# Reading an antibody interface on a TetR-family repressor

The target is the TetR/AcrR family transcriptional regulator from Micromonosporaceae, the transcriptional repressor for the nem operon.

Target sequence: MARTREFDLDTAVDAAMGVFRAKGYEGASMRDLAEATNLGSGSLYAAFGSKEGLYLAALDRYRHGTPPHW

Starting antibody Fv, heavy chain (H:) and light chain (L:), each numbered sequentially: VH: QVQLQQPGAELVKPGASVKVSCKASGYTSTLAILYWVKQRPGQGLEWIGRIVLNRDDTNYNQKFKGKATLTVDKSSSTAYMQLSSLTSEDSAVYYCAILFTIGDDLYIYWGQGTSVTVSS VL: DIVMTQSQKFMSTSVGDRVSVTCKASQNIDDLVAWYQQKPGQSPKALIYSASTRLSGVPDRFTGSGSGTDFTLTISNVQSEDLAEYFCQQNESIPPTFGAGTKLELK

The two are predicted to dock like this:
Amino acid sequence: MARTREFDLDTAVDAAMGVFRAKGYEGASMRDLAEATNLGSGSLYAAFGSKEGLYLAALDRYRHGTPPHW
Amino acid sequence: QVQLQQPGAELVKPGASVKVSCKASGYTSTLAILYWVKQRPGQGLEWIGRIVLNRDDTNYNQKFKGKATLTVDKSSSTAYMQLSSLTSEDSAVYYCAILFTIGDDLYIYWGQGTSVTVSS
Amino acid sequence: DIVMTQSQKFMSTSVGDRVSVTCKASQNIDDLVAWYQQKPGQSPKALIYSASTRLSGVPDRFTGSGSGTDFTLTISNVQSEDLAEYFCQQNESIPPTFGAGTKLELK
């Protein structure tokens, strides 16, 4: 994978949600999240600031992606 | 080279509001996140919140909800933090910091800080 | 909030020495810790993230270690320009919280 490839926030959040749904918040390690998103830990830190930041982004996207009227 | 430009000082009266700017330039990522941090003498560092520079996506420290409002002007890559209902407890140096990656390498740069003084 | 405790407020050392700054989290944060350096009159500079990963341009005499609750920043071959305050920060939870700092002084 090219190192200069542009980061896709929505794709990473969707992948992370899969991990959180499967393992729960505490059960999801940063290694699990890095593997699922195909991003290094530095990129996850840069994009979300914290593990909880990534989790809240995933929850927000899940909620907004469900109702058809938004 | 990456630069974060902040005003050096703001003098404001109790009860007023202040809007602190942080202009980011020289980075190459299409997604960059900007933090705001408060530092009072002897009190250490407190994280206020973050905003995604190309979106108005924010997260806040609960302690600063209602006190701080983070916004971004996407066309100029300038972030703003508005502090409302100012008291002497808001007197501090306020930093912005930008976080982004190139490849797998993380970069973190801080502005020089804005000294906000709340005085009657 | 997760409390990050740096038990040493001041540490004295000499050029060429090895010094270790410690930081303890109030709960398990895996390796989600960063270290910052702040020199007098300057803004903070990031040194380490993910407990042990140096940011680009940080000299290799700065190393980080630890996981869980106990973390260490080690400075080998201390230089005069390393006179600064050092802060740990957790980035597991919102808000990311900082330790109170450890001031490194040269004898």

Every structure and every effect on binding described here is computed by a prediction model; none has been measured in a laboratory.

## Light-chain framework and third loop

The starting design is the first reference; a variant replaces it only if predicted to bind better. This variant makes two swaps: L:tyrosine 49 to phenylalanine and L:isoleucine 94 to valine. In the reference, L:Tyr49 in the framework packs against target Gly42 and Tyr45. L:Ile94, in the third loop, rests on target Glu52 and hydrogen-bonds to it through its backbone. Does the pair render the binder less effective at binding the target?

Prediction: Yes, less effective, by a plain margin. The reference stays. The model finds no trustworthy placement for the variant, so its new contacts can't be read. Both swaps trim the side chain, one by a hydroxyl and one by a carbon, and that may cost some contact; which matters more is unresolved.

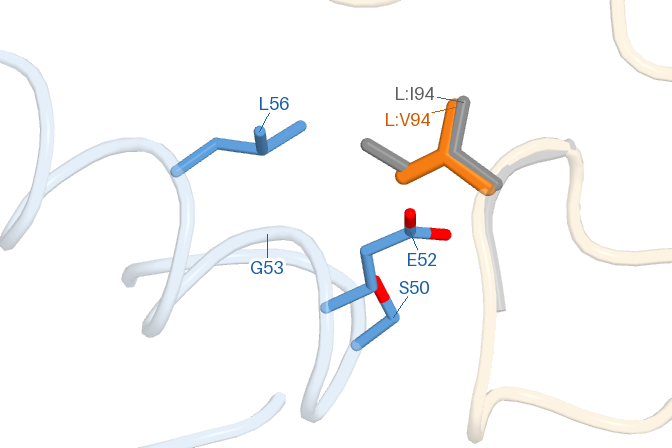
Close-up of L:isoleucine 94 to valine, old side chain gray and new one orange, with target Ser50, Glu52, Gly53 and Leu56 in blue. Each close-up shows one of several predicted models, with close polar atoms joined by dashes; the text follows the consensus of the predictions, so the two can differ.

## Heavy-chain third loop and light-chain partners

Next comes a single swap, H:leucine 106 to isoleucine. H:Leu106 sits in the heavy chain's third loop and packs against target Gly42, Tyr45 and Ala46. I'm deciding whether to order this variant. Is it predicted to bind better or worse than the reference?

Prediction: Worse; binding drops by a large margin, and the reference is unchanged. Again no dependable pose emerges. Leucine and isoleucine are equally large and equally greasy, differing only in where the side chain branches, so the likely inference is that this spot is sensitive to shape as well as to hydrophobicity.

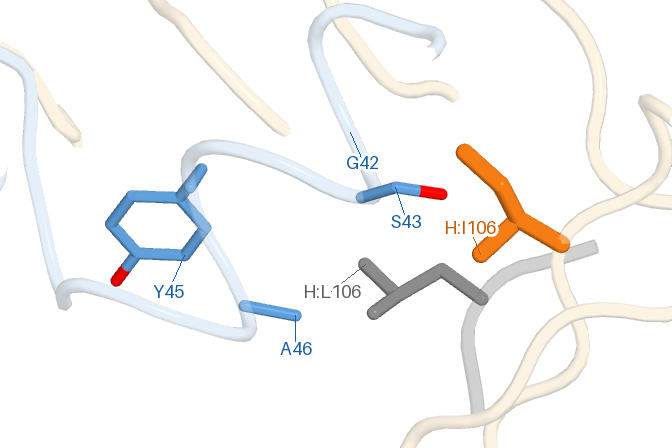
Close-up of H:leucine 106 to isoleucine, with target Gly42, Ser43, Tyr45 and Ala46.

The same leucine is swapped again, now with a light-chain partner: H:leucine 106 to phenylalanine and L:glutamate 92 to serine. L:Glu92, in the third loop, packs on target Tyr25 and hydrogen-bonds to it through both side chain and backbone; its backbone also pairs with the backbones of Lys51 and Glu52. Identify the predicted impact on binding strength.

Prediction: Binding strength decreases, and by a lot. The reference stands. The variant has no pose worth interpreting. Phenylalanine is bulkier than leucine and may not fit the same space, while serine is shorter than glutamate and uncharged. The pair was tried together, so the blame can't be divided.

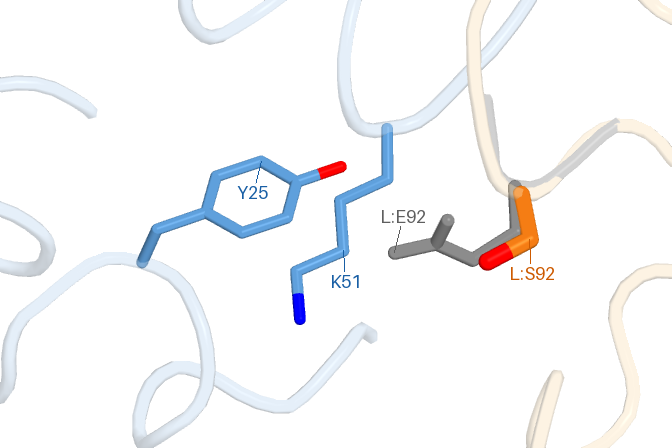
Close-up of L:glutamate 92 to serine, the variant laid onto the earlier design's pose, with target Tyr25 and Lys51.

Two other residues of this heavy-chain loop change next: H:phenylalanine 100 to threonine and H:aspartate 104 to glutamate. In the reference, H:Phe100 only grazes target Ala46, and H:Asp104 has no lasting contact with the target. I was wondering whether you might tell me if these swaps make a weaker binder, as modelled.

Prediction: Yes, a much weaker binder, and neither swap is kept. The model can't place the variant reliably. The reference's sparse contacts don't explain so large a drop. One possibility is that the large aromatic ring of H:Phe100 supports the loop itself, but this variant can't show that.

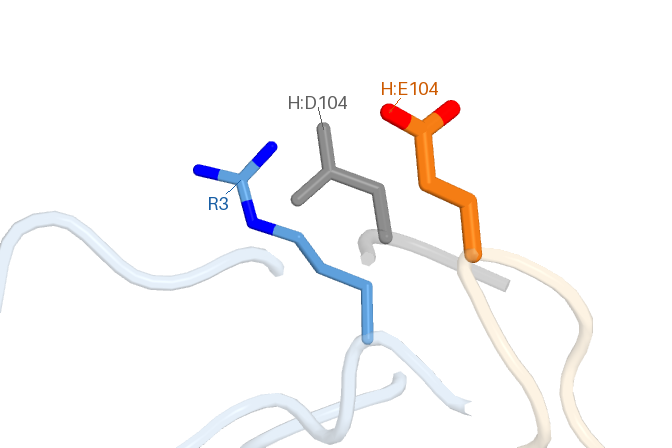
Close-up of H:aspartate 104 to glutamate, with target Arg3.

Now take H:phenylalanine 100 to tyrosine with L:leucine 32 to histidine. H:Phe100 still just brushes target Ala46. L:Leu32, in the light chain's first loop, packs on target Met30 and Lys51. Is this pair predicted to leave the binder less effective against the target?

Prediction: Yes, far less effective, so the reference remains. No clear binding pose is available for comparison. Histidine is more polar than leucine and probably a poorer companion for greasy Met30. The tyrosine, which adds a hydroxyl to the phenylalanine ring, could be equally responsible.

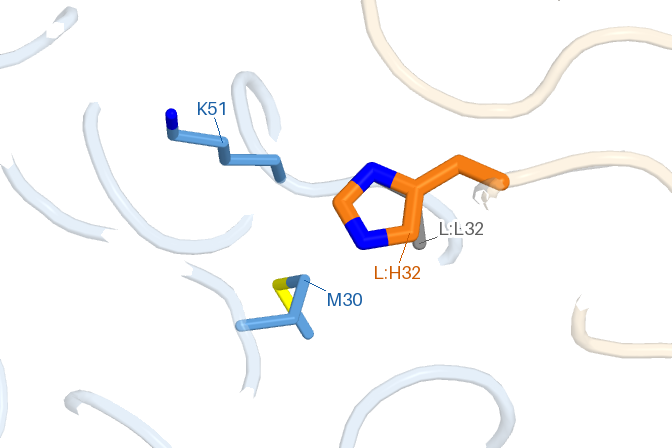
Close-up of L:leucine 32 to histidine, the variant laid onto the earlier design's pose, with target Met30 and Lys51.

The next variant combines H:threonine 101 to serine with L:asparagine 91 to leucine. H:Thr101 packs on target Ser43. L:Asn91 packs on target Tyr45 and Ser50, and its backbone pairs with that of Lys51. Should I expect the model to rate this variant better or worse than the reference?

Prediction: Better; binding improves plainly, and both swaps carry forward into a new reference. H:Ser101 now hydrogen-bonds to target Ser43 as well as packing on it. L:Leu91 keeps Tyr45 and the Lys51 backbone pairing, but not Ser50. Elsewhere, the backbone of H:Gly103 bonds to Ser43, and H:Asp104 packs on Gly40 and bonds to its backbone, while H:Tyr35 loses its bond to the backbone of Gly49. A greasy leucine probably suits the ring of Tyr45 better than polar asparagine does, though the two swaps aren't separated.

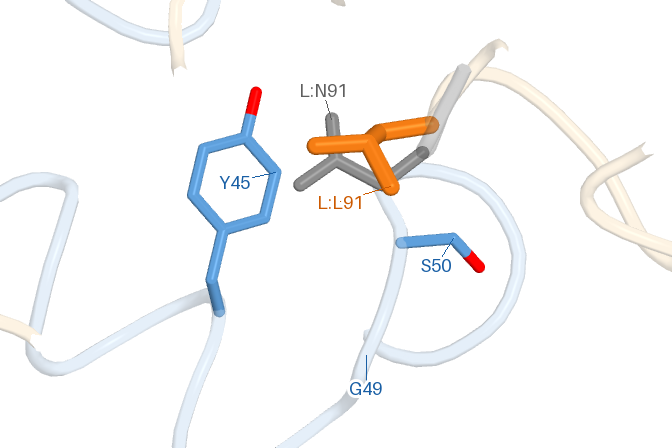
Close-up of L:asparagine 91 to leucine, with target Tyr45, Gly49 and Ser50.

## First loops and the light-chain framework

From the new reference, the swaps are H:leucine 31 to histidine and L:tyrosine 49 to arginine. H:Leu31, in the heavy chain's first loop, packs on target Leu9 and Ala47. L:Tyr49 packs on target Gly42 and Tyr45. What is the predicted impact on binding strength?

Prediction: Binding strength decreases, and the reference is kept. Yet there are new hydrogen bonds: H:His31 reaches the backbone of target Glu6 while packing on Glu6 and Leu9, and L:Arg49 bonds to Ser41. What disappears is the packing of L:Tyr49 on Gly42 and Tyr45. The new polar contacts may not repay that loss, but the two positions can't be judged separately.

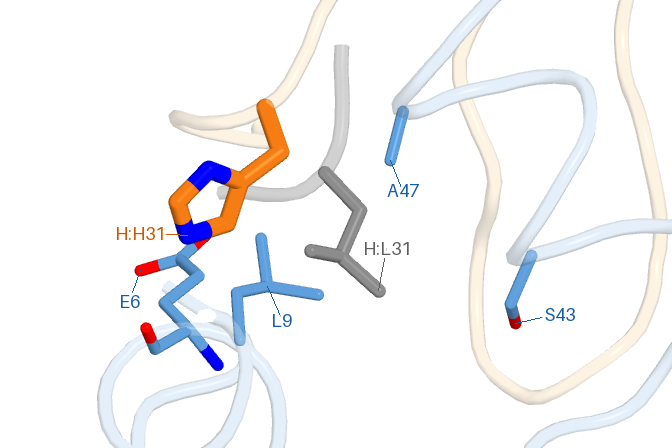
Close-up of H:leucine 31 to histidine, with target Glu6, Leu9, Ser43 and Ala47.

A single swap follows: L:leucine 32 to methionine. In the current reference, L:Leu32 packs on target Met30, Tyr45 and Lys51. Does this change give a weaker binder, according to the model?

Prediction: Not weaker; stronger, in fact, by a plain margin. Methionine 32 joins the reference. It packs on target Met30 and Lys51, with Tyr45 no longer among its contacts, and L:Ser50 gains a hydrogen bond to Ser41. Methionine is long, flexible and nonpolar, which plausibly suits both Met30 and the carbon chain of Lys51.

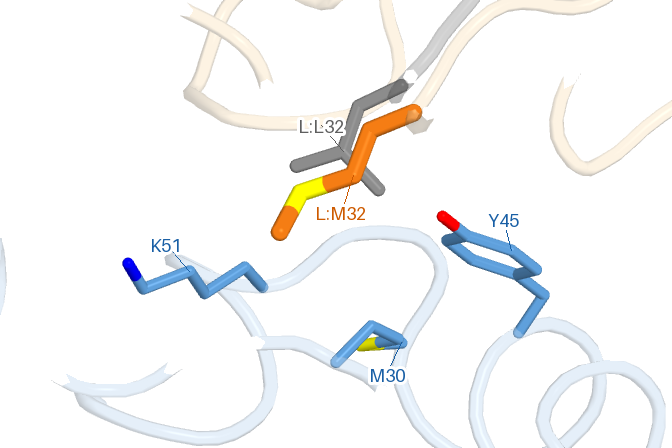
Close-up of L:leucine 32 to methionine, with target Met30, Tyr45 and Lys51.

## Third loops and the heavy-chain first loop

Consider H:leucine 106 to serine together with L:leucine 91 to histidine. H:Leu106 packs on target Gly42, Tyr45 and Ala46. L:Leu91 packs on Tyr45 and shares a backbone pairing with Lys51. Would the model call this variant less effective at binding?

Prediction: Yes, far less effective; the reference holds. L:His91 retains both of the old leucine's contacts. H:Ser106 swaps its packing for a hydrogen bond to the backbone of target Gly42. H:Leu99 gains packing on Tyr45 and Ala46, but H:Asp104 loses its contacts with Gly40 and a bond to Ser43. Serine is probably too small and polar to replace the greasy contact leucine made, although histidine's share remains unknown.

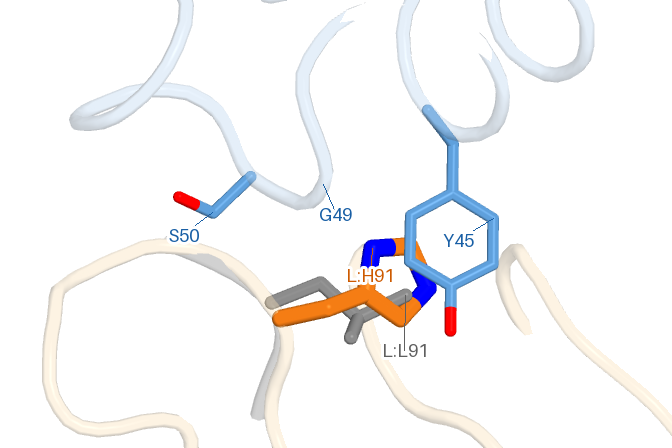
Close-up of L:leucine 91 to histidine, with target Tyr45, Gly49 and Ser50.

The next pair is H:isoleucine 33 to serine and L:glutamate 92 to aspartate. H:Ile33, in the first loop, packs on target Ala46 and Ala47. L:Glu92 packs on Tyr25, bonds to it through side chain and backbone, and pairs with the backbones of Lys51 and Glu52. If I were choosing whether to order this variant, would the prediction favor it over the reference?

Prediction: Better; binding improves plainly, and both swaps enter the reference. H:Ser33 hydrogen-bonds through its side chain to the backbones of target Ala46 and Ala47, and its own backbone pairs with Ala46. L:Asp92 keeps every hydrogen bond of the glutamate but not the packing. H:Arg50 also gains packing on Phe48 and a bond to its backbone, while L:Ser93 loses packing on Glu52. A small polar serine can bond to the target's backbone where isoleucine's side chain can't, a likely but unisolated reason.

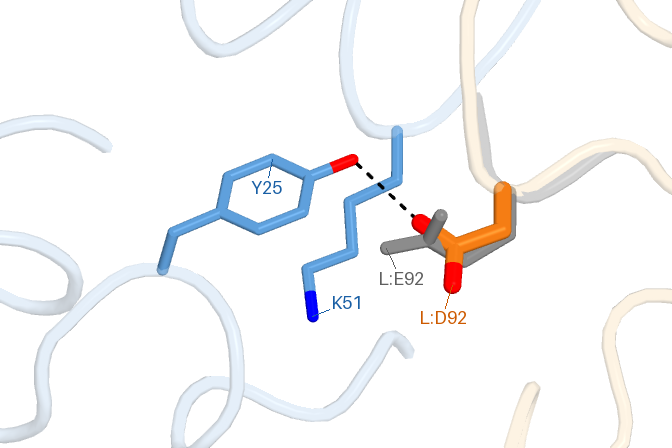
Close-up of L:glutamate 92 to aspartate, with target Tyr25 and Lys51.

Two light-chain swaps come next: L:leucine 91 to valine and L:serine 93 to tyrosine. L:Leu91 packs on target Tyr45 and pairs with the backbone of Lys51; L:Ser93 lightly touches Tyr25 and Glu52. Identify the impact on predicted binding strength.

Prediction: Binding strength decreases, so neither is adopted. L:Val91 preserves the leucine's contacts, and L:Tyr93 even adds packing on target Tyr25 and a hydrogen bond to Glu26. The contacts therefore don't explain the drop. Valine's shorter side chain may fill less space beside Tyr45, but that is only a guess.

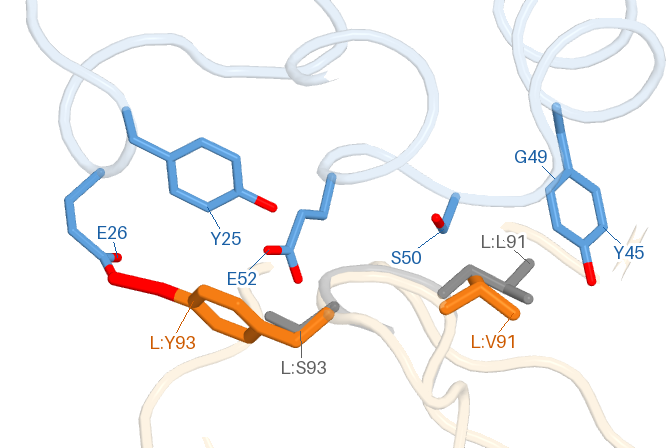
Close-up of L:leucine 91 to valine and L:serine 93 to tyrosine, with target Tyr25, Glu26, Tyr45, Gly49, Ser50 and Glu52.

## Second loops and the residues around them

Here H:asparagine 54 to histidine, in the second loop, joins H:leucine 99 to phenylalanine, in the third. H:Asn54 has a marginal contact with target Glu6, and H:Leu99 has similarly light ones with Tyr45 and Ala46. Is the result modelled as a weaker binder?

Prediction: Not weaker, just equivalent, so the reference is left as it is. H:His54 now skims target Leu9 instead of Glu6, and H:Phe99 touches the same two residues as lightly as before. Residues with so little contact probably have little to lose.

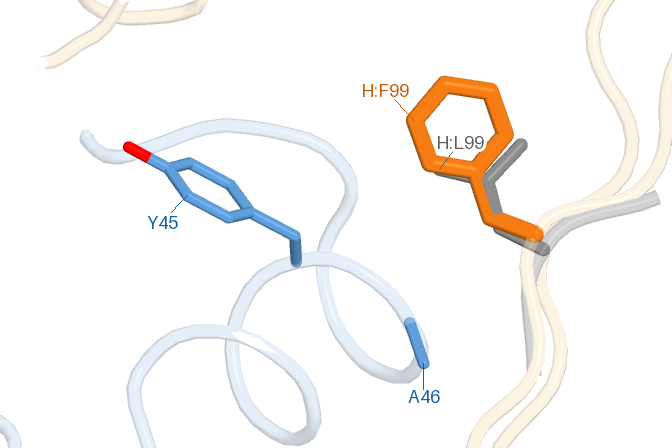
Close-up of H:leucine 99 to phenylalanine, with target Tyr45 and Ala46.

This variant changes H:arginine 50 to tyrosine and H:leucine 106 to aspartate. H:Arg50, in the second loop, packs on target Phe48 and hydrogen-bonds to its backbone. H:Leu106 packs on Gly42 and Ala46. Does the model expect a less effective binder?

Prediction: Yes, far less effective, and the reference persists. The variant's predicted pose is too uncertain to read. Aspartate puts a negative charge where a greasy side chain packed, a likely source of trouble, but losing arginine may contribute too.

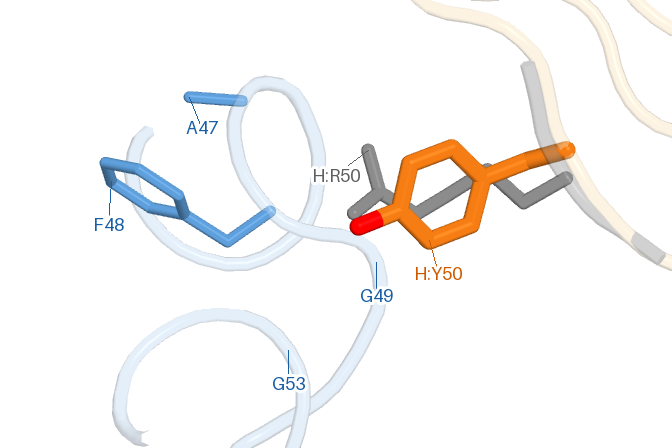
Close-up of H:arginine 50 to tyrosine, the variant laid onto the earlier design's pose, with target Ala47, Phe48, Gly49 and Gly53.

Both positions of an earlier pair now become aromatic: H:serine 33 to tyrosine and L:aspartate 92 to tyrosine. H:Ser33 bonds to the backbones of target Ala46 and Ala47. L:Asp92 bonds to Tyr25 and pairs with the backbones of Lys51 and Glu52. Does the model place this variant above or below the reference?

Prediction: Neither, it's about the same, and the reference keeps serine and aspartate. H:Tyr33 packs on target Phe48 and Gly49. L:Tyr92 packs on Tyr25 and Lys51, keeping backbone bonds to Tyr25 and Glu52. H:Leu106 gains Tyr45 and L:Ser93 gains Glu52, but H:Arg50 loses Phe48 and H:Ser101 its bond to Ser43. Aromatic packing may roughly offset the lost hydrogen bonds.

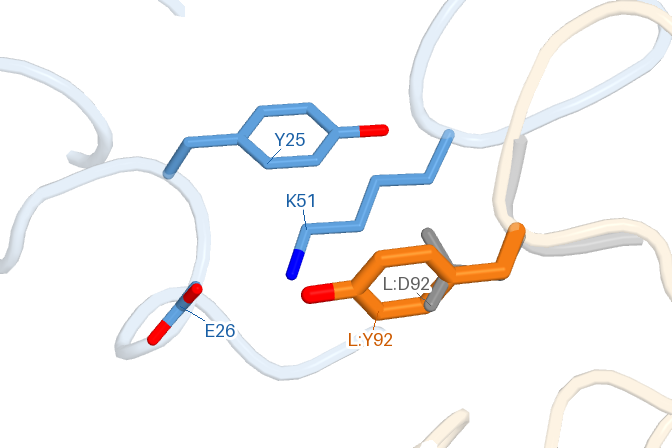
Close-up of L:aspartate 92 to tyrosine, with target Tyr25, Glu26 and Lys51.

L:serine 50 to tyrosine is a lone swap in the light chain's second loop. L:Ser50 hydrogen-bonds to target Ser41. How does it affect predicted binding strength?

Prediction: Binding strength decreases by a large margin; serine stays in the reference. L:Tyr50 packs on target Met30 and Ser41, but L:Tyr49 loses its packing on Tyr45 and L:Asp92 its side-chain bond to Tyr25. The bulky ring probably disturbs better contacts nearby.

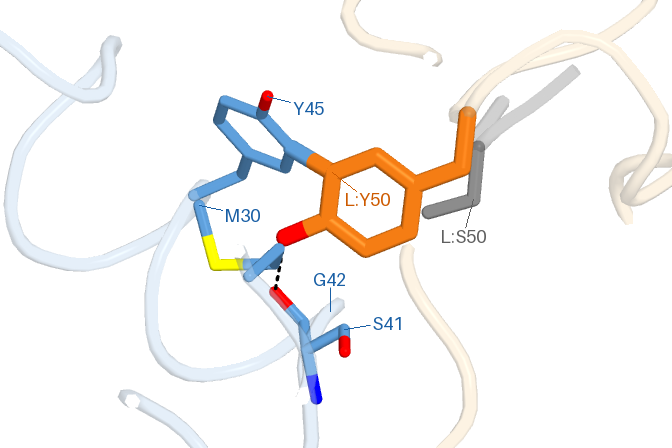
Close-up of L:serine 50 to tyrosine, with target Met30, Ser41, Gly42 and Tyr45.

## Outer contacts of the third loops

H:phenylalanine 100 to leucine is paired with L:isoleucine 94 to lysine. H:Phe100 barely meets target Ala46, while L:Ile94 packs on Glu52 and bonds to it through its backbone. Would you predict a weaker binder?

Prediction: Yes, a much weaker binder, so the reference is retained. H:Leu100 grazes Ala46 just as its predecessor did. L:Lys94 keeps the backbone bond to Glu52 but not the packing, and H:Gly103 loses its backbone bond to Ser43. Lysine's charge is opposite to that of Glu52, yet no side-chain bond between them appears. The lost packing may matter, but the phenylalanine swap can't be ruled out.

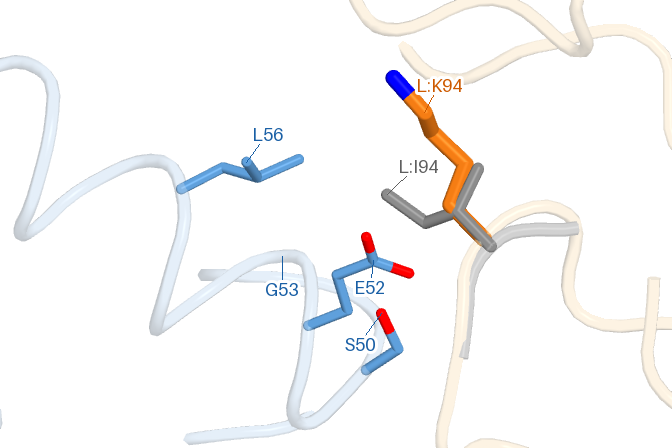
Close-up of L:isoleucine 94 to lysine, with target Ser50, Glu52, Gly53 and Leu56.

Finally, H:leucine 99 to aspartate is combined with H:glycine 103 to glutamate. H:Leu99 lightly touches target Tyr45 and Ala46; H:Gly103 hydrogen-bonds to Ser43 through its backbone. Does the pair make the binder less effective, as predicted?

Prediction: No; equally effective, and the reference doesn't change. H:Asp99 only brushes Ala46, and H:Glu103 skims Ala2, without the former bond to Ser43. The contacts don't explain why losing that bond costs nothing overall; it may contribute little.

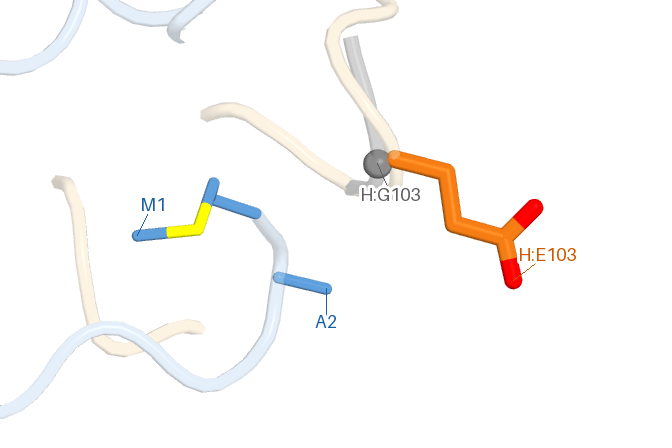
Close-up of H:glycine 103 to glutamate, with target Met1 and Ala2.

The overall best design is therefore the start plus H:serine 33, H:serine 101, L:methionine 32, L:leucine 91 and L:aspartate 92. It is predicted to bind far better than the start.

Final design: VH: QVQLQQPGAELVKPGASVKVSCKASGYTSTLASLYWVKQRPGQGLEWIGRIVLNRDDTNYNQKFKGKATLTVDKSSSTAYMQLSSLTSEDSAVYYCAILFSIGDDLYIYWGQGTSVTVSS VL: DIVMTQSQKFMSTSVGDRVSVTCKASQNIDDMVAWYQQKPGQSPKALIYSASTRLSGVPDRFTGSGSGTDFTLTISNVQSEDLAEYFCQQLDSIPPTFGAGTKLELK

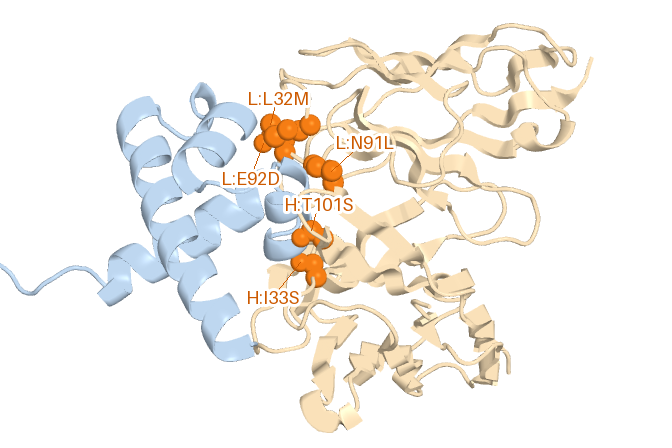
The whole final complex, target pale blue and binder pale orange, with the side chains that differ from the start as orange spheres.

## What this target wants from a binder

The predictions favor a greasy center around target Tyr45 and Ala46. H:106 should stay leucine: isoleucine alone brings a large predicted loss, and phenylalanine, serine and aspartate fare no better in combination. L:91 appears to favor leucine, and L:49 tyrosine, though the evidence there comes from paired swaps. At L:32, beside Met30 and Lys51, methionine is the clearest gain because it was tried alone.

Around that center, small polar groups do well. L:50 favors serine, and a bulky tyrosine there is strongly disfavored. Serine at H:33 and H:101 accompanies predicted gains by bonding to the Ala46 and Ala47 backbones and to Ser43. At L:92, aspartate works well against Tyr25, yet tyrosine at both H:33 and L:92 does equally well, so charge isn't strictly required.

Keep H:Phe100 and L:Ile94, since every variant changing either is predicted worse, though never in isolation. H:54, H:99 and H:103 look tolerant. Above all, avoid polar or charged replacements at H:106, and don't count contacts alone: several variants gain new ones and are still predicted to bind worse.